# A nanobody against a CsgD family regulator

A glutamate on a helix, surrounded by the nanobody's CDR1 and CDR2, marks this site on a DNA-binding CsgD family transcriptional regulator from Pseudonocardiaceae. Nothing here is tested at the bench: structures and binding effects alike are model predictions.

Target: MTDTYVVLAKRWKRGWELHVEGVGVTQANTLSKAEAVAREYIAFALDLEDENSFEVDVVPQLDAKLAEQVRSARADVRDAERRQREAAAKQREVAKKLGTSGLSGREIAAVLGLTPQRVSQLIGGSARK

Starting nanobody: QVQLVESGGSLVQPGGSLRLSCAASGRTSSIYIIGWFRQAPGKEREFVAAILWRSGITNYADSAKGRFTLSRDNTKNTVYLQMNSLKPDDTAVYYCAALGGYGYYDDPSSYNYWGQGTQVTVSS

Backbone model:
Amino acid sequence: MTDTYVVLAKRWKRGWELHVEGVGVTQANTLSKAEAVAREYIAFALDLEDENSFEVDVVPQLDAKLAEQVRSARADVRDAERRQREAAAKQREVAKKLGTSGLSGREIAAVLGLTPQRVSQLIGGSARK
Amino acid sequence: QVQLVESGGSLVQPGGSLRLSCAASGRTSSIYIIGWFRQAPGKEREFVAAILWRSGITNYADSAKGRFTLSRDNTKNTVYLQMNSLKPDDTAVYYCAALGGYGYYDDPSSYNYWGQGTQVTVSS
Repeated sequence: MTDTYVVLAKRWKRGWELHVEGVGVTQANTLSKAEAVAREYIAFALDLEDENSFEVDVVPQLDAKLAEQVRSARADVRDAERRQREAAAKQREVAKKLGTSGLSGREIAAVLGLTPQRVSQLIGGSARK
Repeated sequence: QVQLVESGGSLVQPGGSLRLSCAASGRTSSIYIIGWFRQAPGKEREFVAAILWRSGITNYADSAKGRFTLSRDNTKNTVYLQMNSLKPDDTAVYYCAALGGYGYYDDPSSYNYWGQGTQVTVSS
């Protein structure tokens, strides 16, 4: 089992404090640099030659209200993406049924309010004129 | 156990460029970060830029961003501070320092070893 170091990233006035559990504290200018900075710090502090011999898990600390807002926003995006995938699947199913009933690609597009190109993508394979 | 020697400080005109060097010797395995600080007469020592020894990840003070570039020569244990578009406000003694333990890269009290300083003067 590979060791994992949990890094609590705390926002402060000069960027992010990186609290590495059981090791110490360092800092990064941006959260995007936090893993790389923490990895080098851990290797230095523990005198490890191979920086890739362990895992780093950076966990941002946000206040409870803001953290809930972030979770809610992400959930909303995921739900919208799911609904979009479901709608696309429904369109695909109906387009295929219309094709089996004898409608041309252009007729299917007219019925569904889509372009003929989009209908061709939905029902797969080579486009037929 | 770490010795740092700065060089390259000079008198230059506004808009000019300089390249400062910081040569590290001794137990260089005990270096985590190399930082550059500067101190103008009557002012406190000010963070300029820092570089993580192994990775070369850099951080810059707002006053240095876009004008200064910090880099490391892997073969010479030397760090370079390229300073472009110099202004009179950049006039100061520039210090190289090594952080070899616990601390913050922009806090001079975190640094264990200091060079002697090199004077940079920007004047018309």

The glutamate is the target's E40, on the same helix as V37, Y41 and F44. The site also takes in a strand (V25 to A28) and a loop (W12 to R14). Numbering is sequential along each chain, not by an antibody scheme. Each step mutates the template, the best nanobody so far.

## Step 1: S30F, Y32K, G101R

In CDR1, Y32 hydrogen-bonds to the target's T26 and lies against E40, Y41 and F44, while S30 grazes F44. G101 in CDR3 brushes Y41 and F44. Predicted binding is greatly reduced, and no reliable pose emerges. Lysine may suit this aromatic patch poorly.

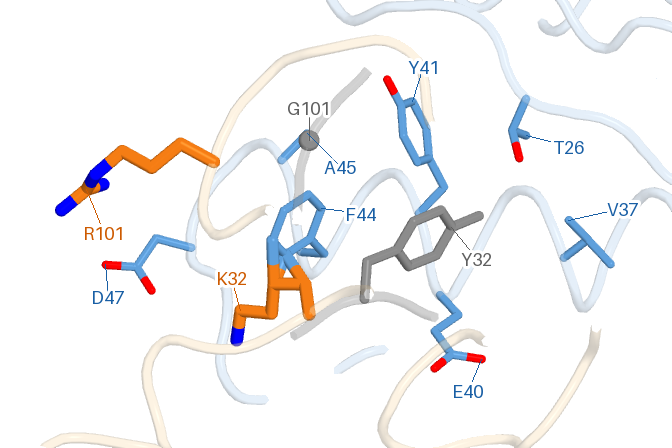
Y32K and G101R near target T26, Y41 and F44, with old side chains gray, new ones orange and target residues blue. In every panel, a dashed line is a polar contact in that particular model; the text counts only contacts that most of the models share.

## Step 2: N59Y, Y102G, G103S

N59 in CDR2 only skims the target's N29 and K33. In CDR3, Y102 rests on target G24 and V25, and G103 brushes V25 and T26. The variant is a far better predicted binder and becomes the template.

Y59 hydrogen-bonds to the target's Q27 backbone and lies against N29, S103 forms a backbone hydrogen bond with Q27, and G102 makes no lasting contact. Anchoring the strand from both loops may outweigh the lost packing, including Y32 on target E40 and I57 on target A36.

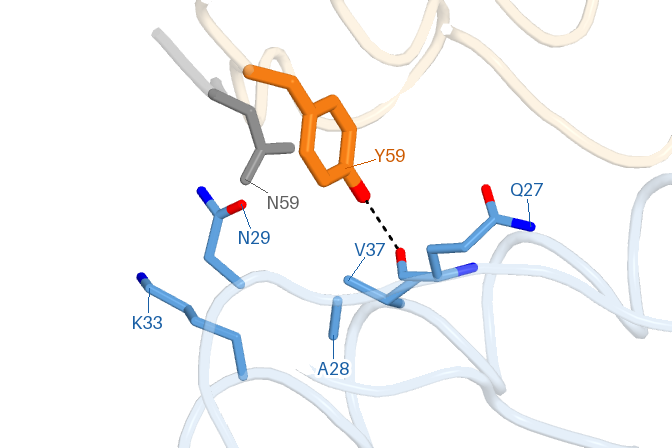
N59Y beside target Q27, A28 and N29.

## Step 3: S29T, S30F, G100T

S29 and S30 in CDR1 and G100 in CDR3 all graze the target's F44. The predicted effect is strongly negative. The larger side chains gain no grip, S103 trades its bond to target Q27 for one to the V25 backbone, and Y104 stops packing against target E17. CDR3 may have shifted unfavorably.

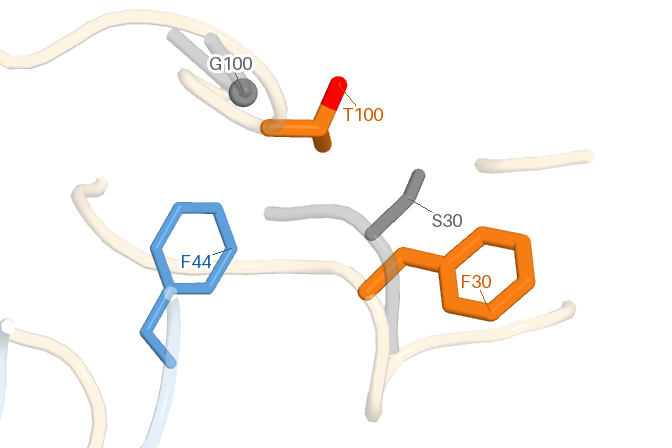
S30F and G100T beside target F44.

## Step 4: Y32D, Y59N, S103A

Y32 meets the target's T26, Y41 and F44, while Y59 and S103 bond to Q27. These mutations are predicted to weaken binding sharply. The model cannot place the nanobody with confidence, plausibly because two interface rings give way to short polar groups.

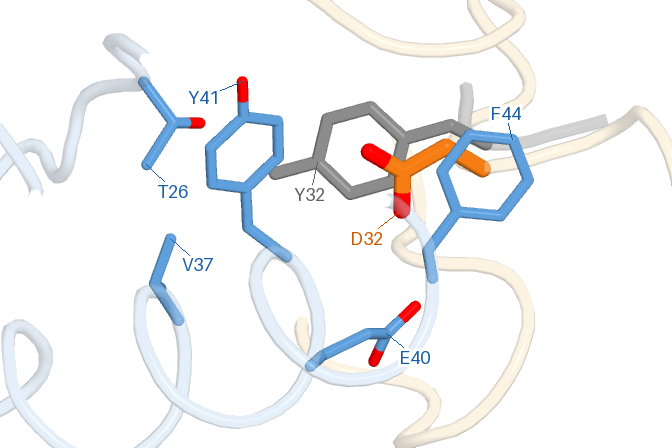
Y32D among target T26, Y41 and F44.

## Step 5: R54S, Y105N, D106S

R54 in CDR2 contacts the target's E40 and forms a salt bridge with E51. In CDR3, Y105 lies on target W12, R14 and Q27, and D106 pairs with K13 and R14. The result is a much poorer predicted binder, with no dependable pose. Losing charge pairs at both ends of the site is a likely cause.

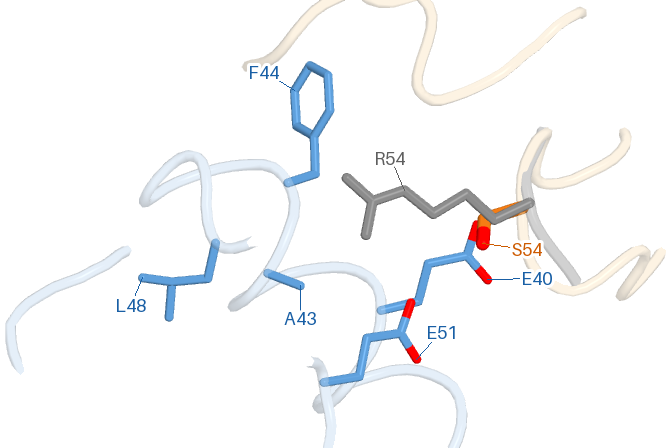
R54S near target E40 and E51, overlaid on the earlier design's pose.

## Step 6: I31V, G100R, S103A

I31 in CDR1 and G100 lightly touch the target's F44, and S103 bonds to Q27 through its backbone. Predicted binding is reduced. V31 and R100 still graze F44, and A103 keeps the bond, which needs no hydroxyl. The contacts do not explain the decline.

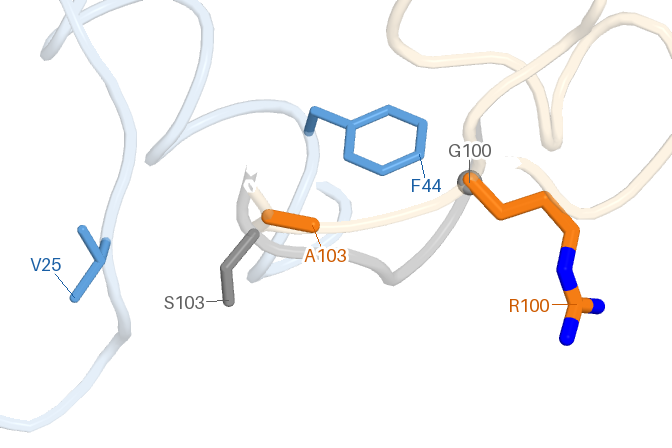
S103A and G100R with target V25 and F44.

## Step 7: S30N, Y32P, Y59S

S30 skims the target's F44, Y32 sits against T26, Y41 and F44, and Y59 meets Q27 and N29. The predicted effect is heavily negative, leaving the pose uncertain. Both tyrosines are again gone, and proline may also distort CDR1.

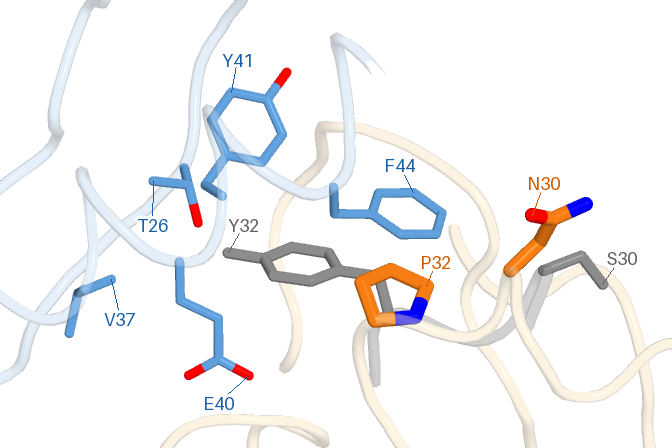
Y32P and S30N near target Y41 and F44.

## Step 8: I33V, Y59N, S103G

I33 in CDR1 has no stable target contact, while Y59 and S103 hold the target's Q27. This is a far poorer predicted binder. V33 stays uninvolved, N59 bonds to target N29, and G103 pairs backbones with V25. Y32 regains contact with target E40, but both bonds to Q27 are gone, suggesting that their replacements are worth less.

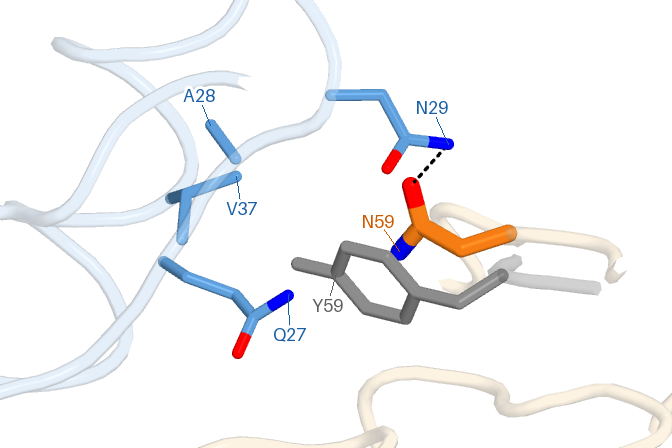
Y59N beside target Q27 and N29.

## Step 9: Y32N, S103N, Y104R

Y32 occupies the target's aromatic patch and S103 bonds to Q27. Y104 in CDR3 lies against target W12, E17 and Q27, hydrogen-bonding to E17. Predicted binding is sharply reduced, and no trustworthy pose remains. Losing Y32 may be to blame, or arginine may sit badly near the target's basic loop.

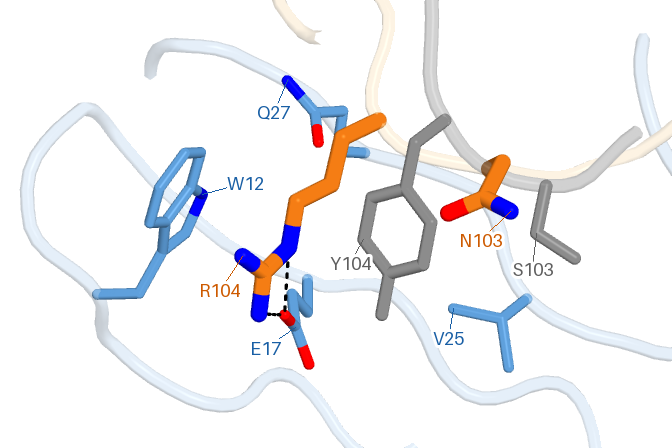
Y104R and S103N near target W12, E17 and Q27.

## Step 10: I31M, Y32L, S55Y

I31 brushes the target's F44, and Y32 contacts T26, Y41 and F44. S55 in CDR2 hydrogen-bonds to target E40 through both backbone and side chain. The set is predicted to weaken binding greatly, with the placement unresolved. Leucine lacks a hydroxyl for T26, and tyrosine may crowd E40.

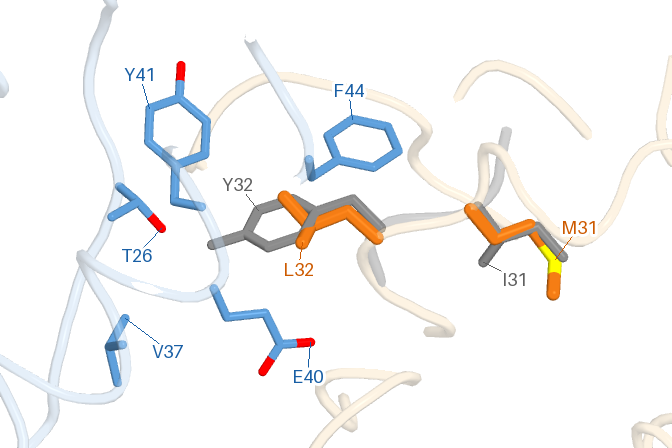
Y32L and I31M near target T26, Y41 and F44, overlaid on the earlier design's pose.

## Step 11: G100V, G101D, Y104P

In CDR3, G100 grazes the target's F44, G101 has no persistent contact, and Y104 engages W12, E17 and Q27. Predicted binding is improved, and this becomes the template.

V100 and D101 merely brush target F44, and P104 skims W12 and Q27. The backbone bond to Q27 passes from S103 to G102. Added contact does not explain the gain, but proline and the loss of two glycines may stiffen CDR3 in a useful shape.

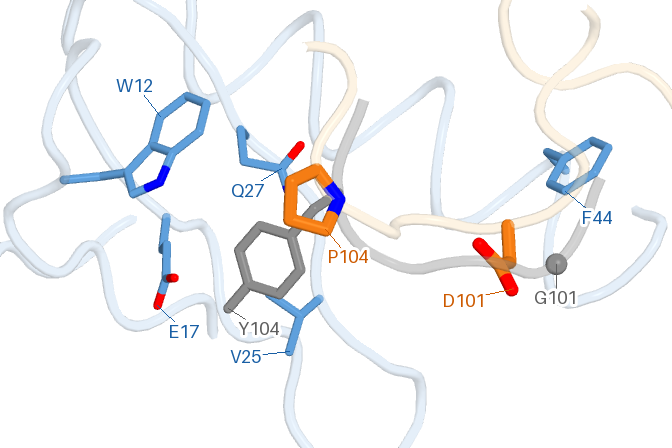
Y104P and G101D near target W12, Q27 and F44.

## Step 12: I31R, Y105F, D106G

I31 skims the target's F44, Y105 rests on W12, R14 and Q27, and D106 forms salt bridges with K13 and R14. The predicted effect is strongly negative, with no credible pose. Phenylalanine keeps a ring, so the missing carboxylate is a natural suspect, though it is not tested alone.

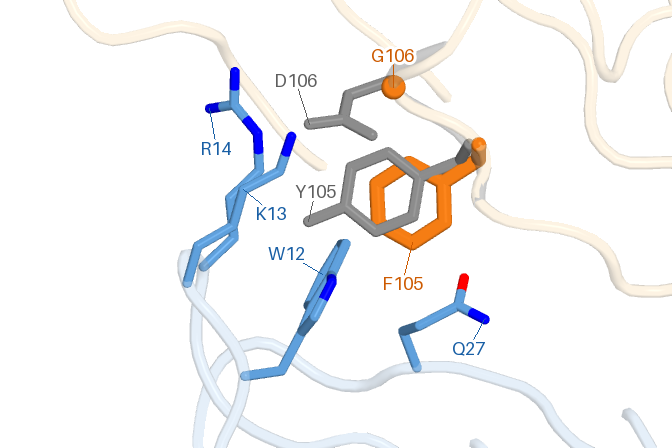
Y105F and D106G near target K13 and R14, overlaid on the earlier design's pose.

## Step 13: V100E, G102R, D106S

V100 brushes the target's F44, G102 bonds to Q27, and D106 pairs with K13 and R14. The variant is a much poorer predicted binder and finds no convincing pose. Serine cannot form salt bridges, and arginine may disturb the backbone bond at 102.

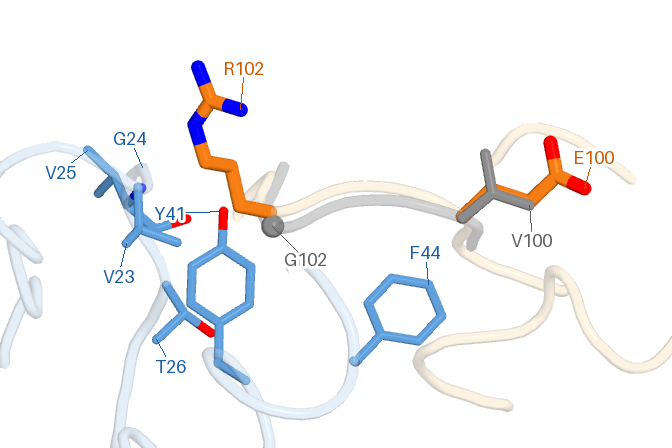
G102R and V100E near target V25, T26 and F44.

## Step 14: W53Y, P104T, Y105H

W53 in CDR2 grazes the target's E40, P104 skims W12 and Q27, and Y105 covers W12, R14 and Q27. Predicted binding is greatly reduced.

Y53 still grazes E40, T104 has no lasting contact, and H105 keeps only Q27. G102 loses its bond to Q27 and D106 its packing on W12, while S103 moves onto target V25 and T26. A smaller ring and the loss of proline may let CDR3 slip.

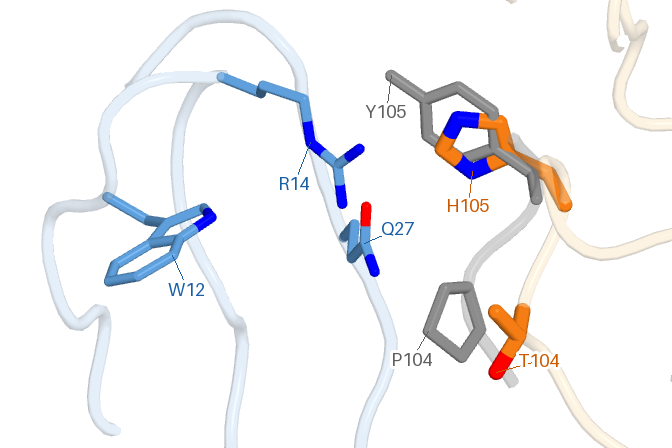
Y105H and P104T near target W12, R14 and Q27.

## Step 15: I31H, Y105W, D106F

I31 lightly touches the target's F44, while Y105 and D106 hold the W12 to R14 loop. These mutations are predicted to weaken binding severely, and the pose is undetermined. Extra aromatic bulk apparently cannot replace charge pairing.

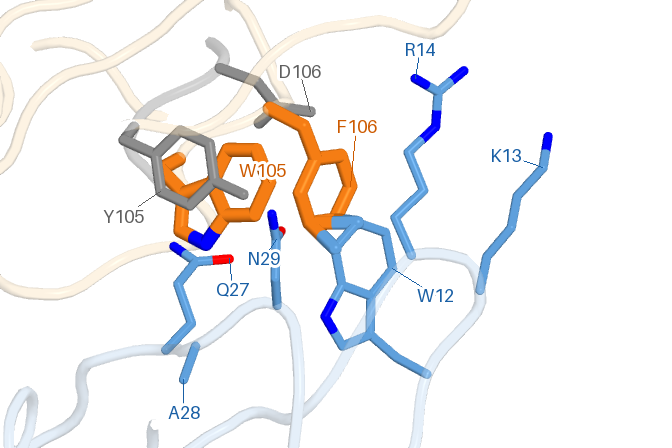
Y105W and D106F near target W12, K13 and R14.

## The resulting design

The best design comes from step 11 and carries N59Y, G100V, G101D, Y102G, G103S and Y104P. It is a far better predicted binder than the start, with a confidently modelled interface.

Final nanobody: QVQLVESGGSLVQPGGSLRLSCAASGRTSSIYIIGWFRQAPGKEREFVAAILWRSGITYYADSAKGRFTLSRDNTKNTVYLQMNSLKPDDTAVYYCAALVDGSPYDDPSSYNYWGQGTQVTVSS

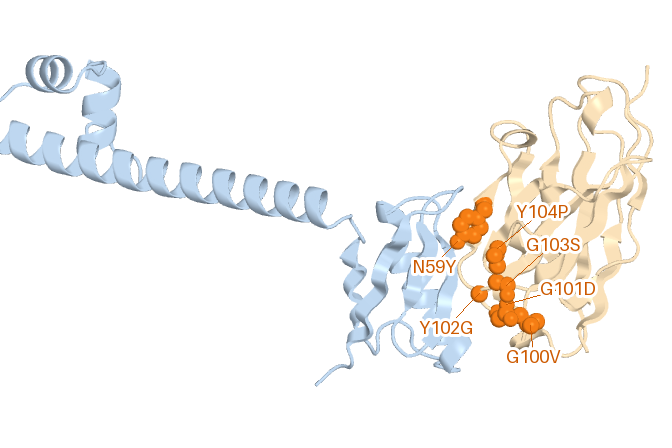
The final complex, target pale blue and nanobody pale orange, with side chains that differ from the start as orange spheres.

## What this target wants

Every step combines mutations, so preferences at single positions are inferences. On the target's helix, the predictions favor tyrosine at nanobody position 32, with its ring against Y41 and F44 and a hydrogen bond to the strand's T26. They also favor keeping a small hydroxyl at 55 for target E40, arginine at 54 for target E51, and the hydrophobic L52 and I57 against target V37.

Along the strand, they favor tyrosine at 59 and a CDR3 backbone bond to target Q27, made by G102 in a loop containing P104. The target's basic loop suits an aspartate at 106, flanked by Y105 and framework F47 against R14.

The predictions argue against replacing Y32 or D106, as every variant that does so loses a reliable pose. They also disfavor shortening Y59, altering Y105, trading the bond to target Q27 for one to V25, and adding bulk at 30 or 31, which brings no modelled gain on target F44.